The starting design is a 69-residue helical minibinder lying across the strands of a chitin-binding type-2 domain-containing protein from Papilio machaon. Nothing here has been made or assayed; the structures and binding effects are all computed.

Target: MFCAEQAVSSAECKTQYGFFASPLATRSDCGKYRMCVEGKAFEMECAMGLAFNPETGRCDWPDLVPSCSAEEFLGFKCPPGTYDEFGKAYVVNFSIQGSCHYFFSCMEGVARLLVCDRGFAFDASVNRCVDATKVQCQEG

Starting binder: QSELRRRLKAQYRRFIVQAYDNSGDPELVKELLAEHLKDRPDRAELIKELMEEVEERRSWRRWRWRRWR

The binder's first helix runs over target Y17, F19 and Y33 to R58 and C59. Its second helix covers target M35, V37, F42 and M44, and a tail rich in arginine and tryptophan reaches around to lodge binder W68 among target V91, M107, V110 and R112.

Round 1 tries F15I/S23T. Binder F15 rests against target Y17, F19, M35 and V37, while S23 grazes target Y33, E45 and A47. The pair is predicted to improve binding and becomes the incumbent. I15 keeps the two aromatic neighbours, T23 remains in light contact, and binder Y12 now reaches target V37. The smaller isoleucine may let the helix settle more comfortably, though either substitution could be responsible.

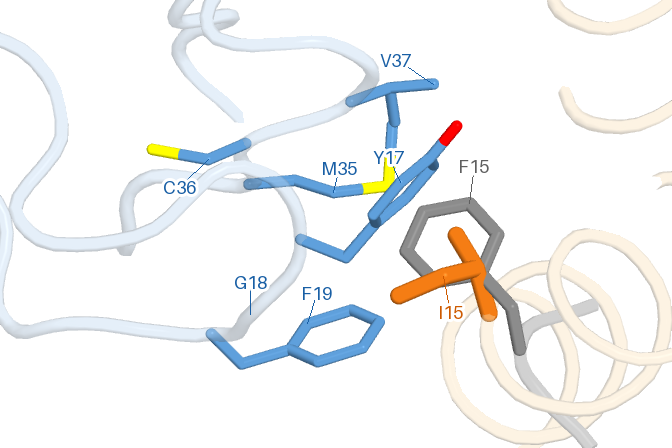
F15I beside target Y17, F19, M35 and V37, with the old side chain gray, the new one orange and target residues blue. In every panel, a dashed line is a polar contact in that particular model; the description keeps to bonds found in a majority of the models.

Round 2 brings Y12E/T23A/R64V. Binder Y12 touches target V37 and hydrogen-bonds to E38, T23 skims the surface near target Y33, and R64 pairs with target D60. This variant underperforms badly in silico. E12 touches target Y17 but puts a negative charge near E38, A23 makes little contact, and V64 has no lasting partner. Trading a hydrogen bond for repulsion is a likely cost, and the lost salt bridge may add to it.

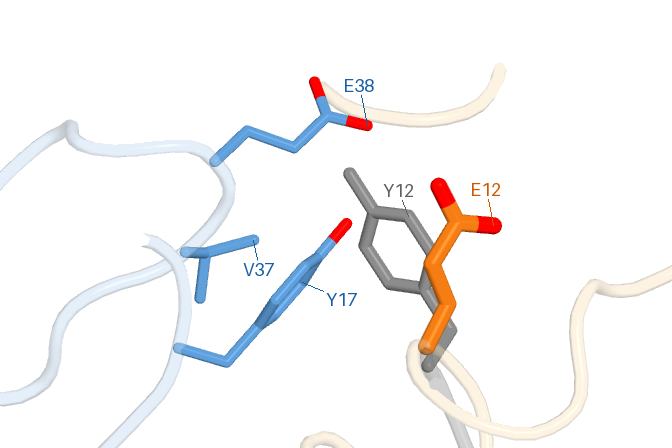
Y12E with target Y17, V37 and E38.

In round 3 the substitutions are L28K/L32I/R66S. Binder L28 brushes target M44, L32 sits against target M35, F42 and M44, and R66 lies along target V115 and D117, bonding to the C116 backbone. Binding is predicted to strengthen, and all three are carried forward. K28 leaves the interface, I32 retains F42 and M44, and S66 hydrogen-bonds to D117. Elsewhere, binder I15 meets target M35, binder T23 bonds to target Y33, and binder R62 no longer sits close to target R118. Less repulsion at the tail and better seating of the first helix could both contribute.

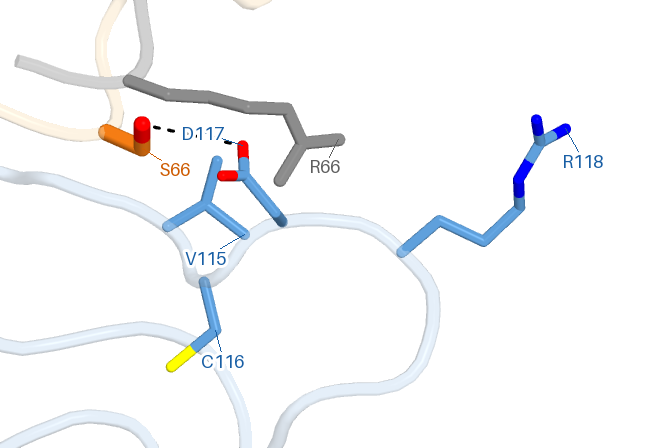
R66S near target V115, C116, D117 and R118.

Round 4 tests Q11R/N22M. Binder Q11 leans on target Y17. N22 nestles among target Y33, R58 and C59, hydrogen-bonding to the G57 and C59 backbones, while its own backbone bonds to that of target A47. Predicted binding is essentially unchanged, so the incumbent stays. R11 still touches Y17. M22 gives up the G57 and C59 bonds but keeps the A47 link and adds target F19 and F52, so extra hydrophobic contact may repay the polar loss.

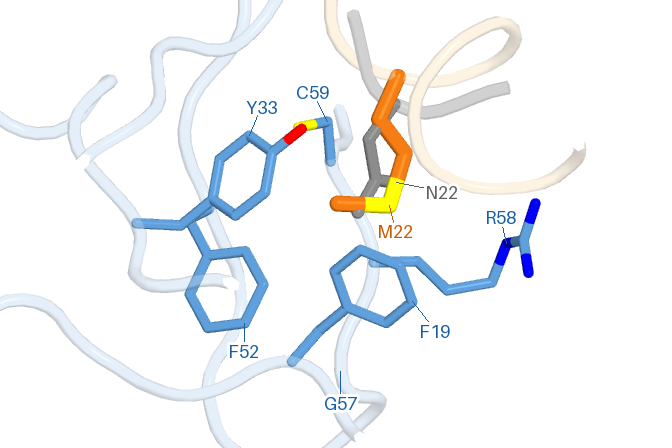
N22M among target F19, Y33, F52, G57, R58 and C59.

Q18M/S66G follows in round 5. Binder Q18 contacts target F19 and R58 and bonds to the G57 backbone; S66 bonds to target D117. In silico the variant is level with the incumbent and is not kept. M18 holds only F19, and G66 just skirts target L114 and V115. Neither lost hydrogen bond looks essential here, perhaps because water competes well for such polar groups.

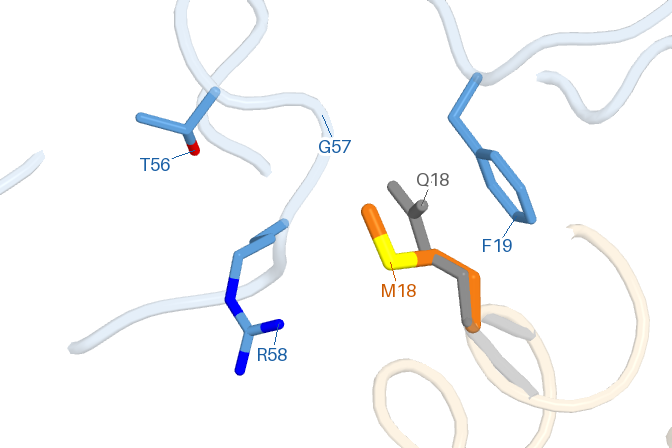
Q18M with target F19, T56, G57 and R58.

Round 6 combines Q11M/N22H/R40K, replacing the binder's Q11 on target Y17, its N22 beside target Y33 and C59, and its R40, which pairs with target E38. The set is predicted to impair binding. M11 and the new lysine keep their partners, but H22 loses Y33 and the G57 bond. Binder D21 also parts from target R58, and binder T23 from Y33. A rigid imidazole may fit this recess less readily than asparagine or flexible methionine.

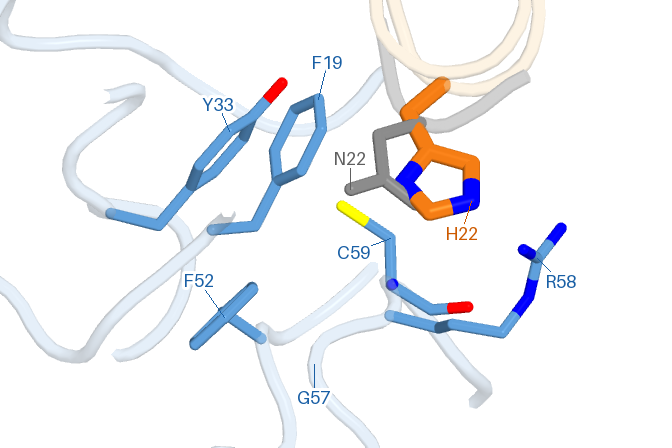
N22H next to target F19, Y33, F52, G57, R58 and C59.

Round 7 introduces Y12A/A19W. Binder Y12 now spans target Y17, V37 and E38, and A19 faces target F19. Predicted binding weakens sharply. A12 makes no sustained contact, while W19 extends to target M35 and M44; binder I15 loses M35 and binder T23 its bond to target Y33. The indole may wedge the helix outward, although removing the tyrosine could account for the drop by itself.

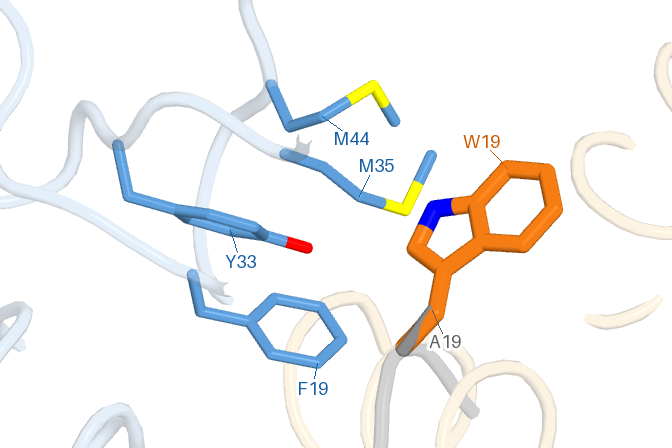
A19W with target F19, Y33, M35 and M44.

For round 8 the pair is R43K/W60E. Binder R43, on the third helix, forms a salt bridge with target E38, and binder W60 has no regular target contact. The prediction hardly moves, and the incumbent stands. Neither new side chain engages the target. Binder E35 takes over from D39 in pairing with target K40, and binder T23 releases target Y33, suggesting some slack in these polar contacts.

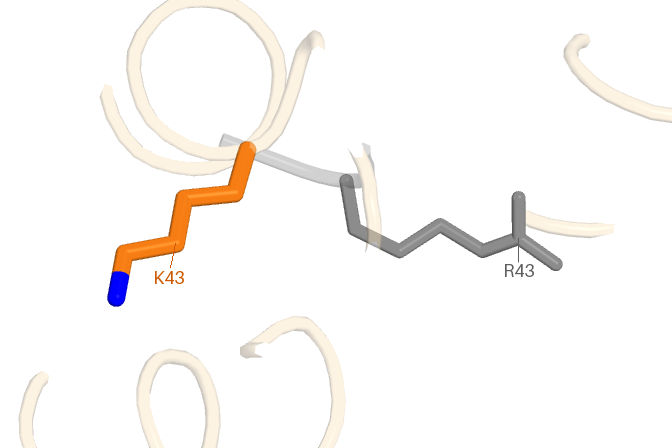
R43K, with the old binder laid onto the new pose and no target residue close enough to draw.

Round 9 makes L8Y/H36N/S66E. Binder L8 only grazes target Y17, H36 covers target V37, E38 and F42, and S66 bonds to target D117. Together they are predicted to diminish binding. Y8 gains nothing, N36 keeps only F42, and E66 lies loosely near D117 without the bond. Thinner coverage by the second helix and a carboxylate near an aspartate are both plausible costs.

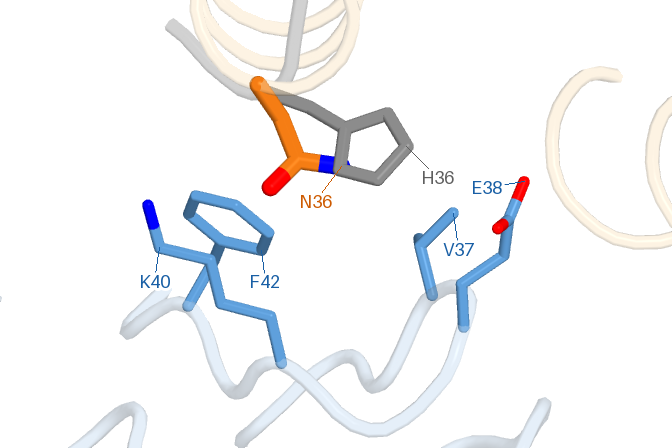
H36N beside target V37, E38, K40 and F42.

Round 10 changes two neighbours, D21S/N22T. Binder D21 forms a salt bridge with target R58, and N22 ties into the target backbone at A47, G57 and C59. The variant underperforms the incumbent in silico. S21 scarcely reaches R58, T22 merely touches C59, and binder T23 loses its bonds to target Y33 and the E45 backbone. The short replacements seem to loosen this whole end of the helix.

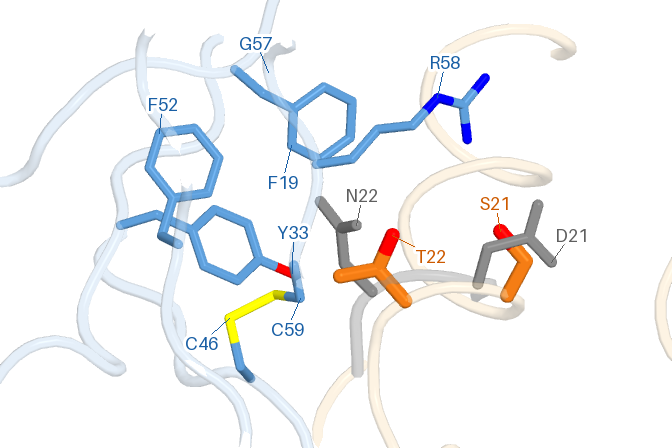
D21S/N22T with target Y33, G57, R58, C59 and nearby residues.

In round 11, L8F/A19L/N22D alters binder L8 at the edge of target Y17, A19 over target F19, and N22 in its recess beside target R58. The substitutions are predicted to weaken binding. F8 stays marginal, and L19 exchanges F19 for target M35 and M44. D22 gains a salt bridge to R58 but loses target Y33 and the G57 bond, and binder T23 again loses both hydrogen bonds. Aspartate cannot donate hydrogen bonds as asparagine's amide does, and leucine may crowd the helix face.

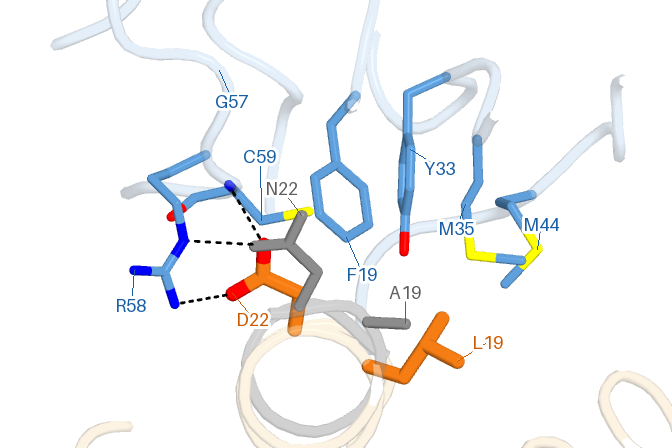
A19L/N22D among target F19, Y33, M35, M44, G57, R58 and C59.

Round 12 tries I15F/N22S. Binder I15 sits over target Y17, G18, F19 and M35, while N22 bonds to the target's G57 and C59 backbones. This is predicted to impair binding severely. F15 lacks the M35 contact, and S22 makes neither of those bonds. Binder D21 loses its salt bridge and T23 its hydrogen bonds. Serine is probably too short to fill the recess, and restoring phenylalanine may undo part of round 1's gain.

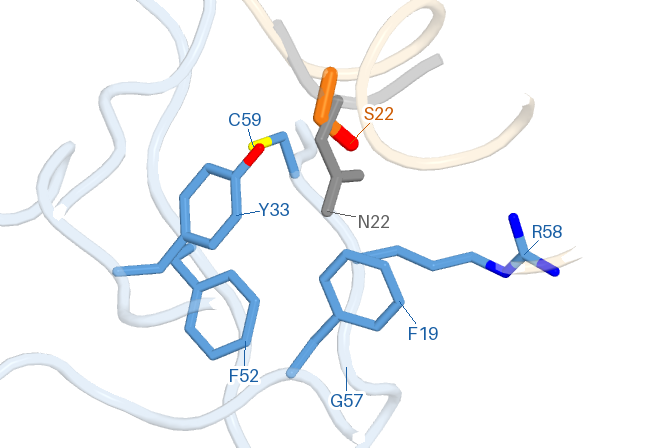
N22S with target F19, Y33, F52, G57, R58 and C59.

Round 13 takes up T23V/R43K/R67Q. Binder T23 hydrogen-bonds to target Y33 and the E45 backbone, while R43 and R67 pair with target E38 and D117, respectively. In silico, the trio underperforms by a wide margin. K43 preserves its salt bridge, Q67 loses its own, and V23 makes only glancing contact. Binder N22 also lets go of target G57. Valine has threonine's shape without its hydroxyl, which points to a polar role at 23, though the tail change may share the blame.

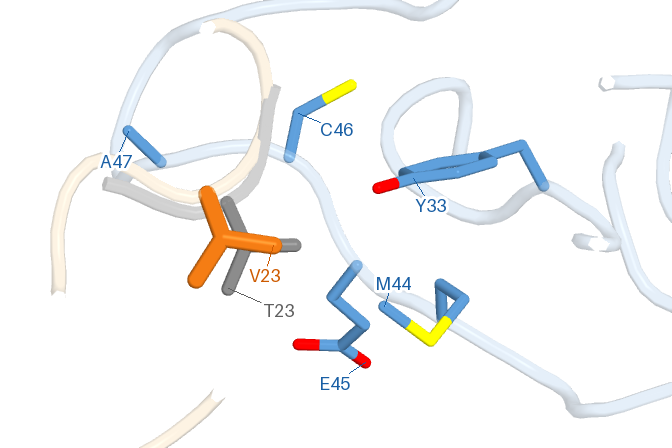
T23V near target Y33, M44, E45, C46 and A47.

Round 14 pairs R43K/S66G, again replacing binder R43 at target E38 and binder S66 at target D117. The combination is predicted to diminish binding. K43 keeps the salt bridge, G66 loses the hydrogen bond, and distant binder T23 loses both of its bonds. Each substitution appeared earlier in a neutral variant, and the local contacts do not explain the difference.

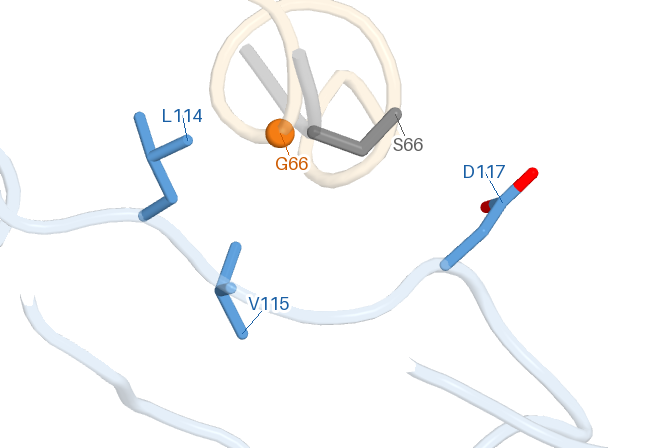
S66G beside target L114, V115 and D117.

Round 15 consists of Y12V/R14A/D39E. Binder Y12 bridges target Y17, V37 and E38, R14 brushes Y17, and D39 pairs with target K40. Predicted binding weakens. E39 maintains the salt bridge and A14 is out of contact, while V12 retains only Y17. Binder H36 gains a bond to E38 but slips off V37 and target F42, and binder D21 loses target R58. Valine probably cannot supply tyrosine's reach or its hydroxyl.

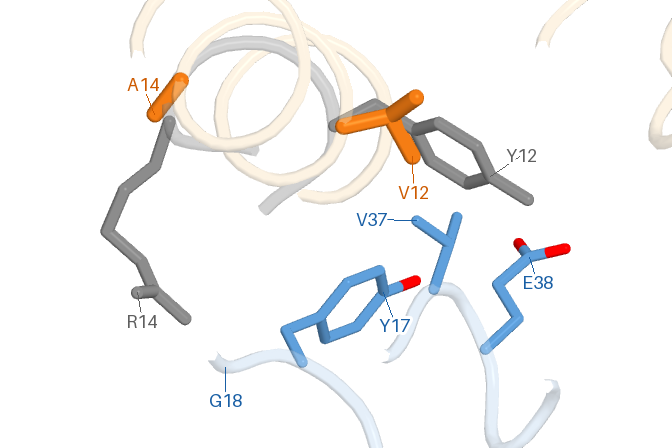
Y12V/R14A with target Y17, G18, V37 and E38.

Round 16 turns to the tail with W63F/R67L. Binder W63 rests on target A47, and R67 pairs with target D117. No appreciable change in binding is predicted, and the incumbent remains. F63 moves against D117, L67 lightly meets target W61 and L114, and binder S66 loses its hydrogen bond. The tail seems able to rearrange at little cost, which makes R67Q a less likely culprit in round 13.

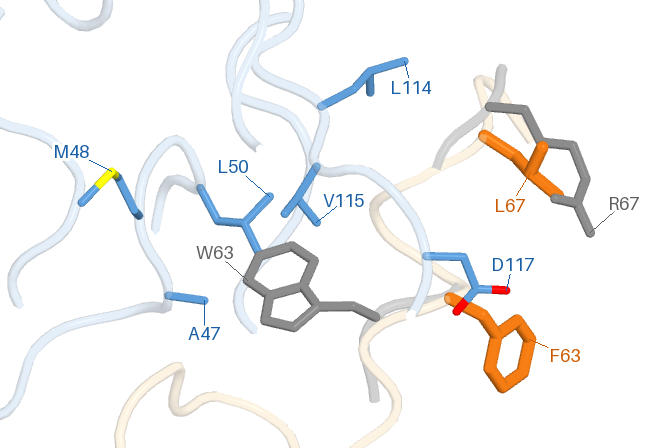
W63F/R67L with target A47, M48, L50, L114, V115 and D117.

The best design overall is the one from round 3, carrying F15I/S23T/L28K/L32I/R66S. It outperforms the start in silico, and its interface is predicted with confidence.

Final binder: QSELRRRLKAQYRRIIVQAYDNTGDPEKVKEILAEHLKDRPDRAELIKELMEEVEERRSWRRWRWSRWR

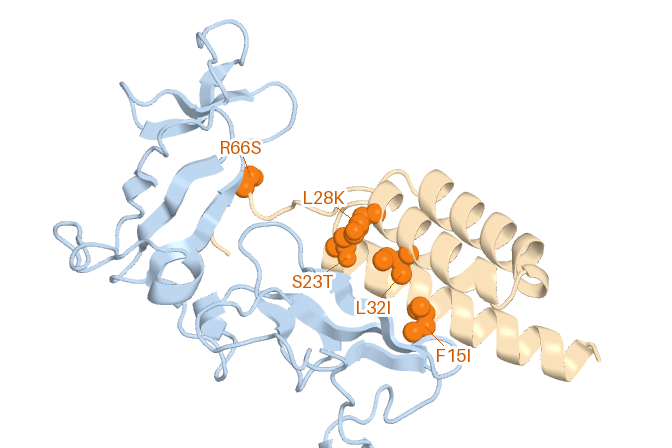
The final complex, with the target pale blue, the binder pale orange and side chains that differ from the start as orange spheres.

Since every round changes several residues, the lessons for single positions are inferences. The predictions favor a first helix held at two points. One is binder Y12, whose ring and hydroxyl span target Y17, V37 and E38. The other is binder D21, N22 and T23, which offer an acid to target R58, an amide to the G57 and C59 backbones, and a hydroxyl to Y33 and the E45 backbone. Methionine appears tolerated at 22, whereas variants with histidine, threonine, aspartate or serine there all fare worse.

Between these points, the target's hydrophobic patch around F19 and M35 seems to suit modest side chains, with isoleucine at binder 15 and alanine at 19. Binder I32 and H36 cover target M44, F42 and V37, and basic binder residues complement target E38. The tail looks more forgiving, though its W68 is never varied. The predictions argue against bulk at binder 19, smaller residues at 12, loss of the hydroxyl at 23, and acids facing target E38 or D117.